The nanobody covers a mostly helical surface of holo-[acyl-carrier-protein] synthase from Spiroplasma, along with a short piece of strand and a loop. Aromatic and other nonpolar side chains lie here among arginines, lysines and glutamates. All structures and binding changes below are computed, with each design scored on its predicted interface and none measured at the bench.

Target sequence: MKNVGIDIIEINRMQLKPEFIKRYLSQEEWKEFQTLATEFSKKQFLASKWALKEAIYKALPSEHLVFDQINITENEYGQPTVKIKDYQISLSLSHNQTNVVAIAICH

Starting nanobody: EVQLVESGGGLVQPGGSLTLSCAASGFTFEDYNMAWYRQAPGKKRELVAGINPFGHTLYADSVKGRFTISRDNAKNSVYLQMNSLRAEDTAVYYCAASEGSLSKLRSTADYWGQGTLVTVSS

The predicted pose of the binder on its target:
Amino acid sequence: MKNVGIDIIEINRMQLKPEFIKRYLSQEEWKEFQTLATEFSKKQFLASKWALKEAIYKALPSEHLVFDQINITENEYGQPTVKIKDYQISLSLSHNQTNVVAIAICH
Amino acid sequence: EVQLVESGGGLVQPGGSLTLSCAASGFTFEDYNMAWYRQAPGKKRELVAGINPFGHTLYADSVKGRFTISRDNAKNSVYLQMNSLRAEDTAVYYCAASEGSLSKLRSTADYWGQGTLVTVSS
């Protein structure tokens, strides 16, 4: 079992097609996405969720996770969090104007 | 109805090159990971290469540096350029498609083609 996953995504490659987006955002993430005002903030949000979910999948490959069933939230410090069974998962995200990098560590 | 139709297989000498093509229909091609798998007689089917909607790729260690996967979303097609072919590359090659993580391809795919035979023999 791999305990660490990492992924990088170019923000500008994200597609704004609702049918594609709904295949990997949870229902709660989709609602949040719809509140975003600019194309850049939308693409950054999408890149962040995709990179986090790919990193999570890589850290837990035996779980065969389905992306739209992964719900990523933020704690009071603004850090991404996820609940999957009883796993202890730490997430971190960083970005610049062009890229998002995500890491997931399963303890 | 999802259809994946492979072409370009054949007989080639060691060290030679081939390009496999896969024409896809019945789904929104640009939103899927596309992949090539292969299965030699008596062996398990193995992932050869994958490419996600954003152009990120992964390769089996045995083909890195020799094979290149690419896609053309305008033509709903995925390609496998195979260079420096070896006898061990002899197999039936399958086109496949999958949603979700690119890494999922190491385990499975959602849709499969019927395969095209590649034989590397002197």

Residues are numbered sequentially along each chain, without an antibody numbering scheme. At the start, the binder's CDR1 loop meets target Lys17, Phe20 and Arg23, its CDR2 lies against Ile9, Arg13, Met14, Phe20 and Trp50, and its CDR3 reaches Arg23, Glu54, Tyr57 and Phe67. Each design is made from, and compared with, the best so far, called the incumbent.

## Design 1

What happens when the starting nanobody takes H56A and S107T?

Binder His56, in CDR2, rests against target Ile9, while Ser107 in CDR3 has no consistent partner. Predicted binding is greatly reduced, and the start remains the incumbent. The variant cannot be placed reliably on the target, so there are no new contacts to explain the drop or assign it to either substitution.

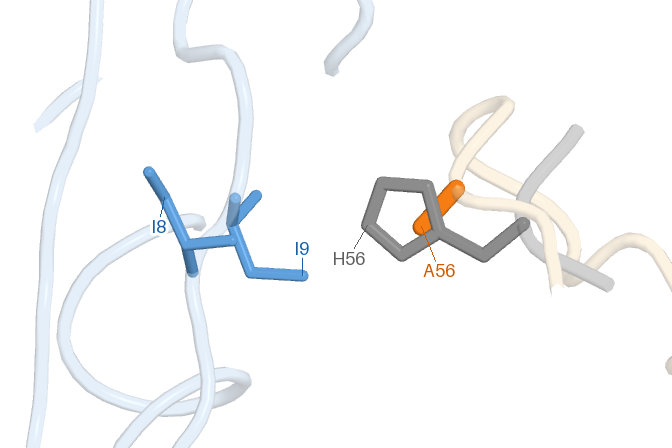
H56A beside target Ile8 and Ile9, with the old side chain gray, the new one orange and target residues blue. The close-ups each come from a single predicted structure, whose polar contacts are dashed; the text counts only contacts that most of the models share.

## Design 2

How does CDR3 respond to G100L and S101P?

Binder Gly100 grazes target Trp50 and Phe67, and binder Ser101 hydrogen-bonds to target Glu54 while lying against Tyr57 and Phe67. Predicted affinity is far lower, and no dependable complex emerges. Proline lacks serine's hydroxyl and restricts the backbone, and leucine needs more room than glycine, so either could disturb the loop.

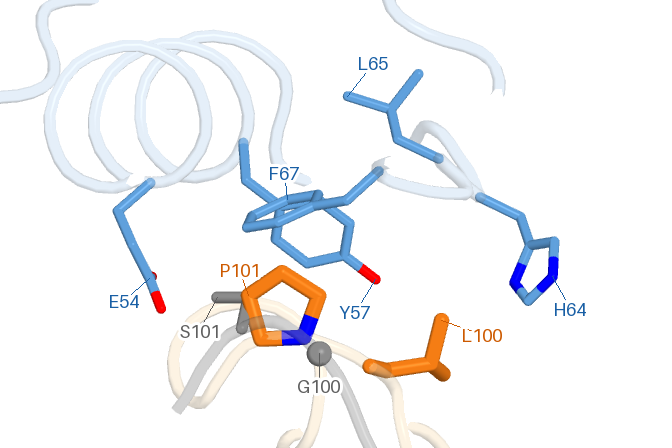
G100L and S101P with target Glu54, Tyr57 and Phe67.

## Design 3

What do L58I and G100Y do together?

Leu58 in CDR2 makes no regular contact, and binder Gly100 only brushes target Trp50 and Phe67. This design is far inferior by the score, and its placement is uncertain. A large ring may not fit where glycine sits, although a contribution from L58I cannot be excluded.

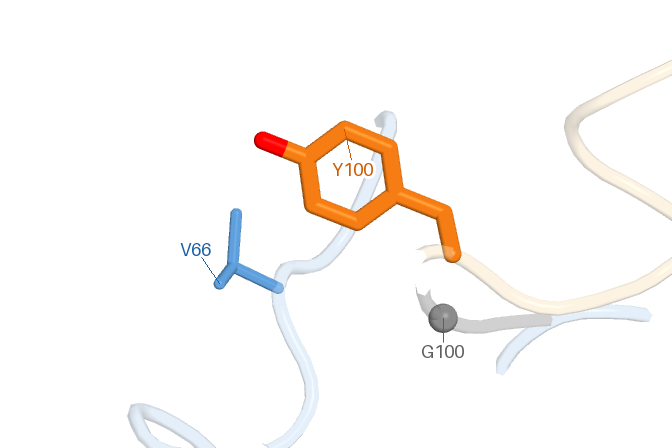
G100Y near target Val66, with the variant overlaid on the incumbent's pose.

## Design 4

Where does the combination of H56N, S98G and G100Y rank?

Binder His56 touches target Ile9, Ser98 in CDR3 has no stable contact, and binder Gly100 skims target Trp50 and Phe67. The design falls far below the incumbent in predicted affinity, without a reliable bound structure. Crowding at position 100 is again plausible, but the three substitutions cannot be separated.

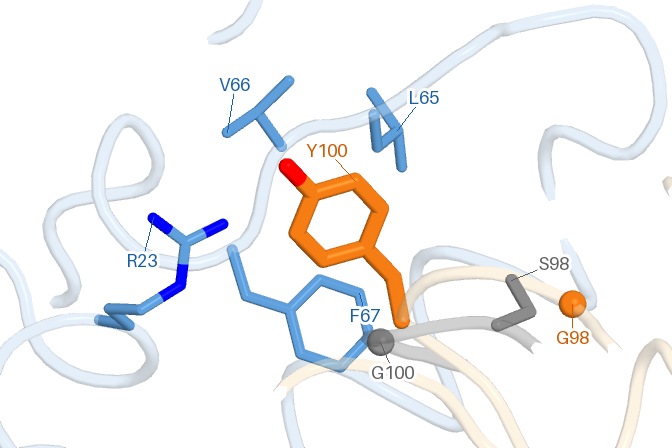
S98G and G100Y with target Arg23, Leu65, Val66 and Phe67.

## Design 5

What follows from F54R and S101N?

Phe54 in CDR2 nestles among target Arg13, Met14, Phe20 and Trp50, with a backbone hydrogen bond to Arg13. Binder Ser101 bonds to target Glu54 and touches Tyr57 and Phe67. Predicted binding is sharply reduced, leaving the start as incumbent. No trustworthy arrangement is found, but arginine probably suits a largely nonpolar patch poorly, especially beside another arginine, and asparagine may be too large for serine's place.

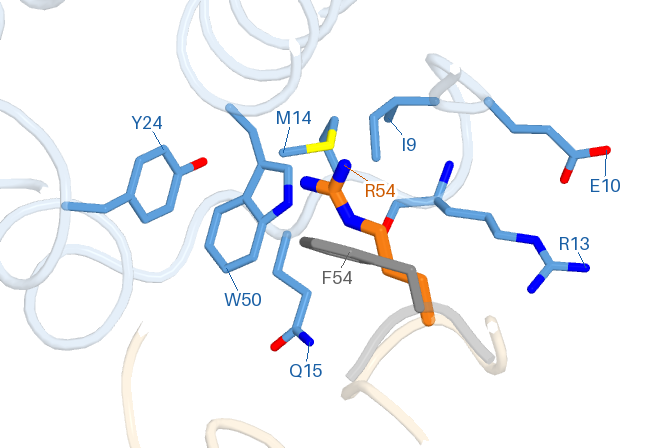
F54R overlaid on the incumbent's pose, among target Ile9, Arg13, Met14, Phe20 and Trp50.

## Design 6

How do S103E and S107T fare in CDR3?

Binder Ser103 hydrogen-bonds to target Glu54 through both backbone and side chain and leans on Tyr57, whereas binder Ser107 has no lasting contact. Predicted binding is improved, and this design becomes the incumbent with both substitutions.

Binder Glu103 gives up those hydrogen bonds and lies along target Tyr57 and Lys58. Binder Thr107 still has no partner, and binder Phe54 gains contact with target Ile9. The longer, acidic side chain may suit the neighbourhood of the lysine, though no salt bridge is modelled and its effect is not isolated.

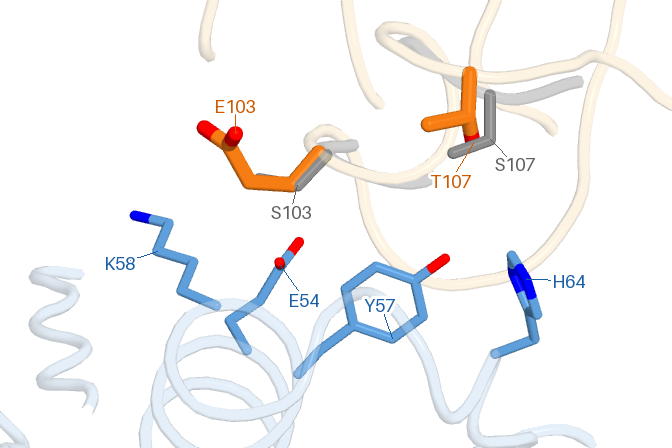
S103E and S107T with target Glu54, Tyr57 and Lys58.

## Design 7

What comes of D31F, G55E and E99D, one in each CDR?

In the incumbent, Asp31 forms a salt bridge with target Lys17 and touches Phe20. Binder Gly55 just reaches target Arg13, and binder Glu99 pairs with target Arg23. Predicted affinity is higher, so all three substitutions pass into the new incumbent.

Binder Phe31 spreads across target Lys17, Glu19, Phe20 and Arg23. Binder Glu55 adds a salt bridge to target Arg13, and binder Asp99 keeps the one to Arg23. The gain could come from the new charge pair, from burying a ring against the target's phenylalanine and the carbon stems of its charged neighbours, or from both.

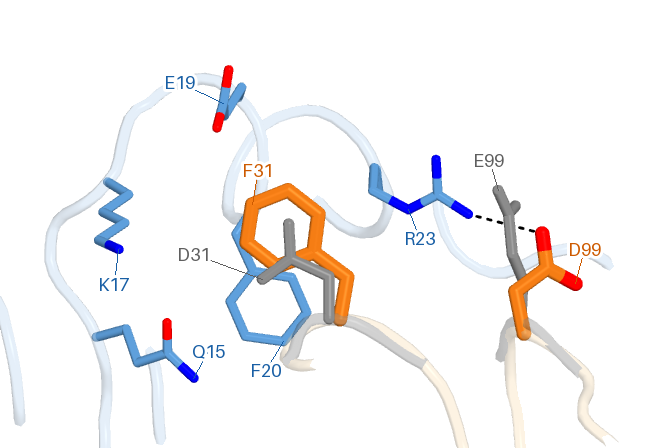
D31F and E99D with target Lys17, Glu19, Phe20 and Arg23.

## Design 8

What is the effect of F54E with E103Y?

Binder Phe54 now contacts target Ile9, Arg13, Met14, Phe20 and Trp50, and binder Glu103 rests on target Tyr57 and Lys58. By the score, the pair is far inferior to the incumbent, and the binding geometry is unresolved. Burying a carboxylate among nonpolar groups is likely to be costly, and the tyrosine also removes a negative charge near the target's lysine.

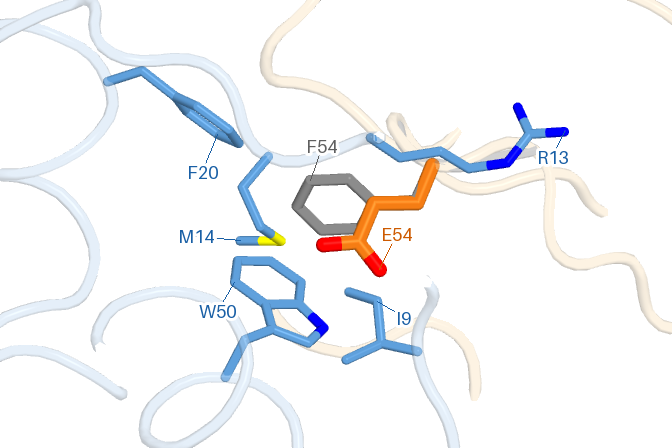
F54E superimposed on the incumbent's pose, with target Ile9, Arg13, Met14, Phe20 and Trp50.

## Design 9

How does a design with T28E, G100L and S101I compare?

Thr28 in CDR1 lightly touches target Glu19, as binder Gly100 does target Trp50 and Phe67. Binder Ser101 bonds to target Glu54 beside Tyr57 and Phe67. Much lower predicted affinity results, with no credible placement. Two bulky side chains may overfill this part of CDR3, and isoleucine's cannot hydrogen-bond. The role of T28E is unknown.

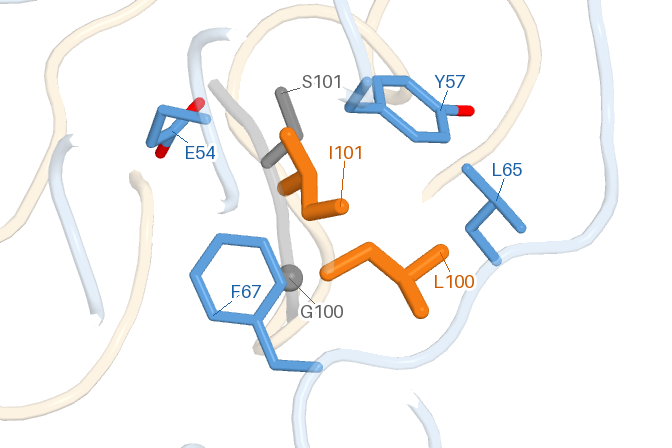
G100L and S101I near target Glu54, Tyr57, Leu65 and Phe67.

## Design 10

What if the binder carries P53N, H56Y and K104Q?

In CDR2, Pro53 sits against target Phe20 and His56 against target Ile9, while Lys104 in CDR3 makes glancing contact with target Tyr57. Predicted binding is heavily reduced, and the complex is too uncertain to read. Losing proline's rigidity might unsettle the neighbouring binder Phe54, but that is only one possible cause.

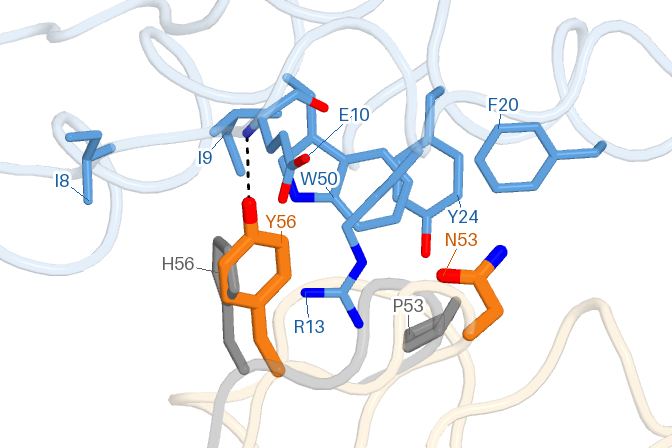
P53N and H56Y with target Ile9, Arg13, Phe20 and Trp50.

## Design 11

What do F31Y and the reversion E103S change?

Binder Phe31 covers target Lys17, Glu19, Phe20 and Arg23, and binder Glu103 meets target Tyr57 and Lys58. The design is far inferior by the score.

Binder Tyr31 keeps all the ring's contacts except target Lys17. Binder Ser103 recovers its hydrogen bonds to target Glu54 and touches Lys58, but leaves Tyr57, which binder Lys104 now rests on. Binder Phe54 loses target Ile9. The restored bonds apparently do not offset the cost of removing the glutamate, adding a ring hydroxyl, or both, though these modest shifts hardly explain so large a fall.

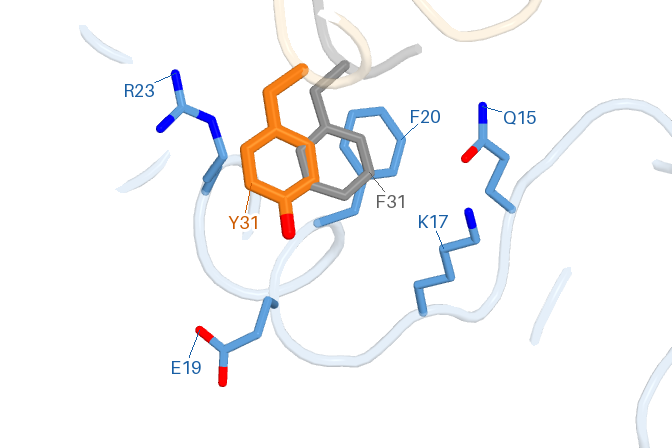
F31Y beside target Lys17, Glu19, Phe20 and Arg23.

## Design 12

How does the interface take P53V and D99Y?

Binder Pro53 touches target Phe20, and binder Asp99 forms a salt bridge with target Arg23. Predicted affinity is lower, so design 7 stays the incumbent.

Binder Val53 contacts target Trp50 instead, while binder Tyr99 lies against target Arg23 and hydrogen-bonds to its backbone and side chain. Binder Phe31 loses target Arg23, and binder Phe54 loses target Phe20. The new bonds probably fail to repay the lost charge pair and ring packing.

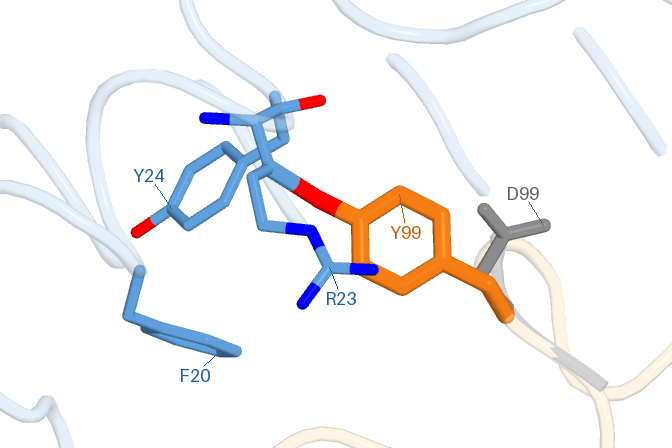
D99Y with target Phe20, Arg23 and Tyr24.

## Design 13

Where do F31V, Y32H and L102V leave the binder?

Its Phe31 spans target Lys17, Glu19, Phe20 and Arg23, its Tyr32 rests on and hydrogen-bonds to target Arg23, and its Leu102 makes a backbone hydrogen bond to target Glu54. Predicted binding is greatly reduced.

Binder Val31 reaches only target Phe20 and Arg23. The new His32 and Val102 scarcely meet their predecessors' partners, and binder His56 loses target Ile9. Smaller side chains seem to loosen the interface in several places at once.

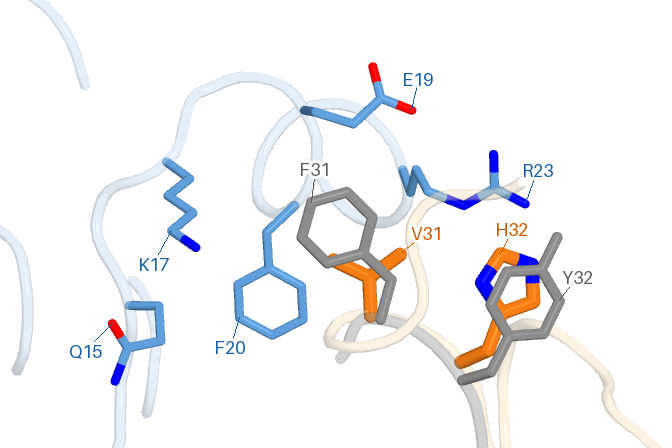
F31V and Y32H near target Lys17, Glu19, Phe20 and Arg23.

## Design 14

What happens when F31I accompanies D99Y?

Both original binder residues meet target Arg23: Asp99 through a salt bridge, and Phe31 through packing that extends to target Lys17, Glu19 and Phe20. The score places this design far below the incumbent.

Binder Ile31 touches target Phe20 and Arg23 and makes a backbone hydrogen bond to Tyr24. Binder Tyr99 bonds to the backbone of target Arg23 and lies against it and Tyr24, while binder Tyr32 loses its hold on that arginine. As in design 12, a neutral ring may be a poor exchange for the acid, and isoleucine covers less than phenylalanine.

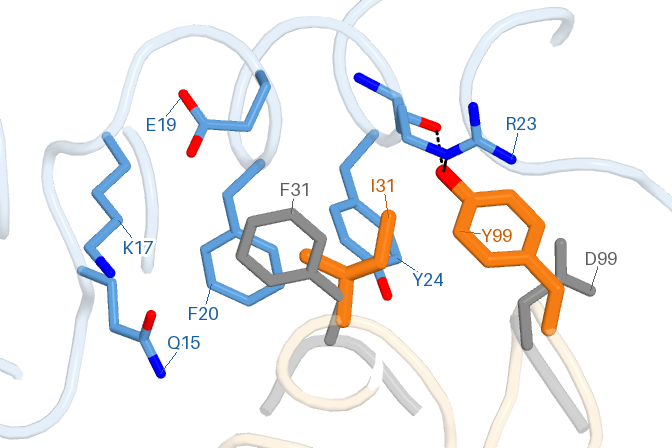
F31I and D99Y with target Phe20, Arg23 and Tyr24.

## Design 15

What results from restoring two starting residues with F31D and E103S?

Binder Phe31 lies over target Lys17, Glu19, Phe20 and Arg23, and binder Glu103 along target Tyr57 and Lys58. Predicted affinity is much lower, and no well-defined complex appears. This suggests that at least one of the replaced residues matters, since the retained G55E, E99D and S107T do not sustain the incumbent's standing.

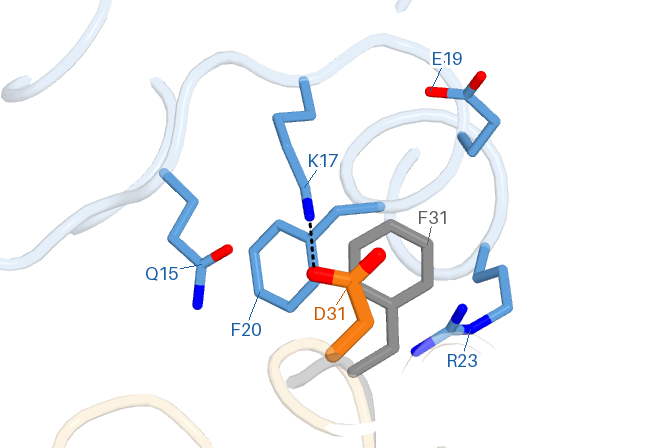
F31D with target Gln15, Lys17, Glu19, Phe20 and Arg23.

## Design 16

How do F54I and S101D perform?

Binder Phe54 occupies the patch formed by target Ile9, Arg13, Met14, Phe20 and Trp50, and binder Ser101 bonds to target Glu54 next to Tyr57 and Phe67. Predicted binding is steeply reduced, with the binder's position left in doubt. Isoleucine is nonpolar but may lack the ring's reach, and aspartate could repel the target's glutamate.

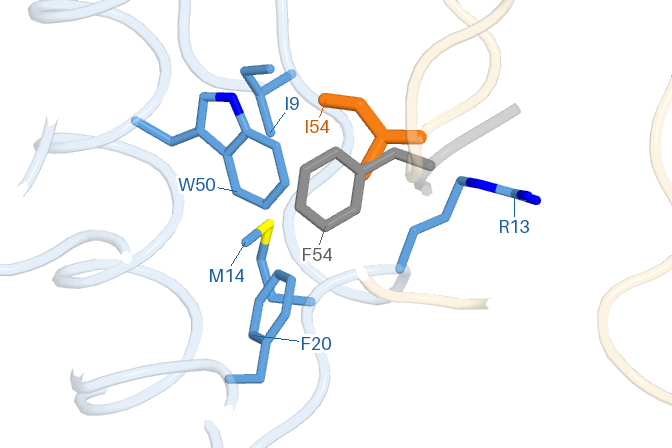
F54I among target Ile9, Arg13, Met14, Phe20 and Trp50.

## Design 17

What does F31D do alongside N52S?

Binder Phe31 contacts target Lys17, Glu19, Phe20 and Arg23, while Asn52 in CDR2 sits at the fringe of target Trp50 and Glu54. This design is far inferior by the score, and design 7 remains the incumbent.

Binder Asp31 regains its salt bridge to target Lys17 and touches Phe20. Binder Ser52 finds no regular partner, and binder Pro53 loses target Phe20. Broad packing at position 31 may be worth more than the salt bridge, though N52S could also shift CDR2.

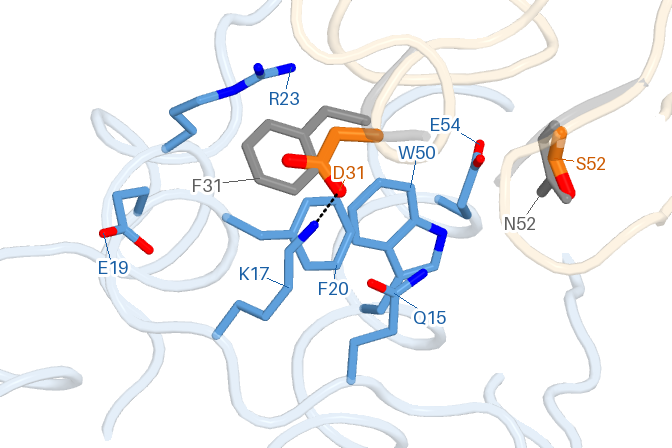
F31D and N52S with target Lys17, Phe20, Trp50 and Glu54.

## Design 18

Where does H56S with the reversion D99E rank?

Binder His56 leans on target Ile9, and binder Asp99 pairs with target Arg23. The design is superior by the score and becomes the incumbent, keeping both substitutions.

Binder Ser56 only grazes target Ile8, and binder Glu99 preserves the salt bridge. Binder Lys104 settles against target Tyr57, while binder Tyr32 no longer packs against target Arg23. The histidine's contact thus appears dispensable here. The longer acid might let CDR3 sit more comfortably, but the contacts do not clearly explain the gain.

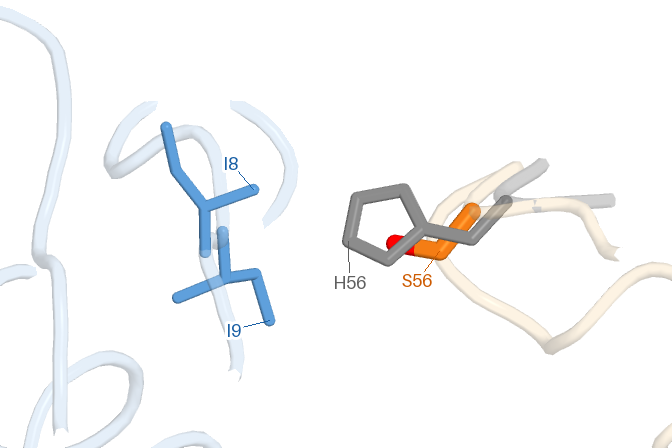
H56S beside target Ile8 and Ile9.

## Design 19

What is the effect of F31G and K104F?

Binder Phe31 now rests on target Glu19, Phe20 and Arg23, and binder Lys104 on target Tyr57. Predicted affinity is far lower, and the incumbent stands. Without a reliable structure the cause is uncertain, but glycine removes the whole packing side chain at position 31, and a rigid ring may not fit where the flexible lysine lies.

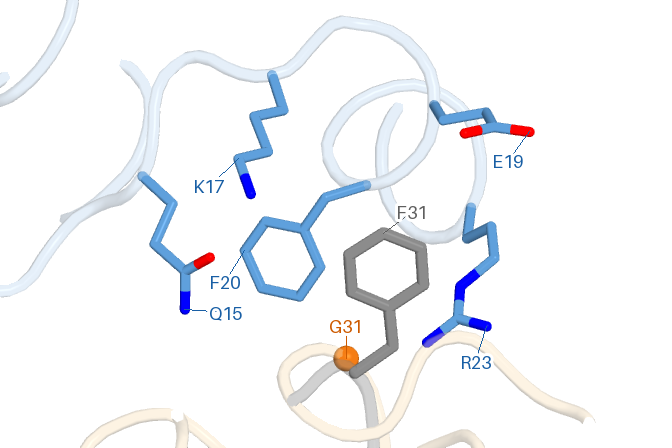
F31G near target Glu19, Phe20 and Arg23.

## What the target wants

Design 18 is the best overall, with far higher predicted affinity than the start and a confidently modelled interface. It carries D31F, G55E, H56S, S103E and S107T, with position 99 back at glutamate.

Its sequence: EVQLVESGGGLVQPGGSLTLSCAASGFTFEFYNMAWYRQAPGKKRELVAGINPFESTLYADSVKGRFTISRDNAKNSVYLQMNSLRAEDTAVYYCAASEGSLEKLRTTADYWGQGTLVTVSS

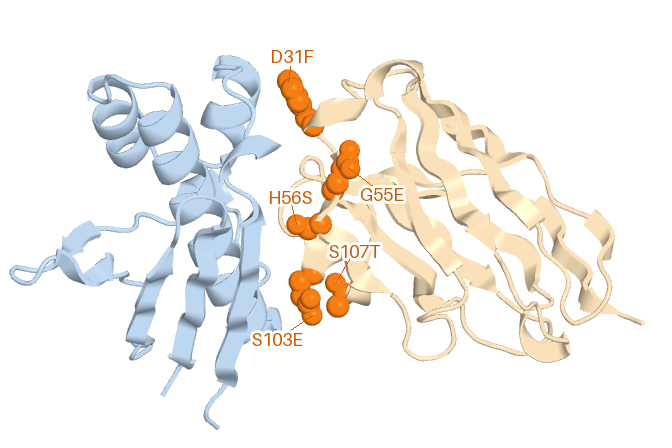
The whole final complex, with the target pale blue, the binder pale orange and side chains that differ from the start as orange spheres.

Every design changes several residues, so preferences at single positions are inferences. The predictions favor two phenylalanines on the binder: Phe31 against target Glu19, Phe20 and Arg23, and Phe54 among target Ile9, Arg13, Met14, Phe20 and Trp50, with binder Pro53 alongside. Around these rings they favor acids facing the target's basic residues. Binder Glu30, Glu55 and Glu99 pair with target Lys17, Arg13 and Arg23 respectively, and aspartate at 99 also makes the bridge.

In CDR3, the favored pattern is a compact Gly100 and Ser101, with the serine and the backbone of Leu102 hydrogen-bonding to target Glu54. Binder Glu103 then lies on target Tyr57 and Lys58, and binder Lys104 on the same tyrosine.

The predictions disfavor designs that replace either phenylalanine, even with another nonpolar residue, add bulk at binder positions 100 or 101, give up the proline at 53, or trade the acids at 99 and 103 for neutral side chains.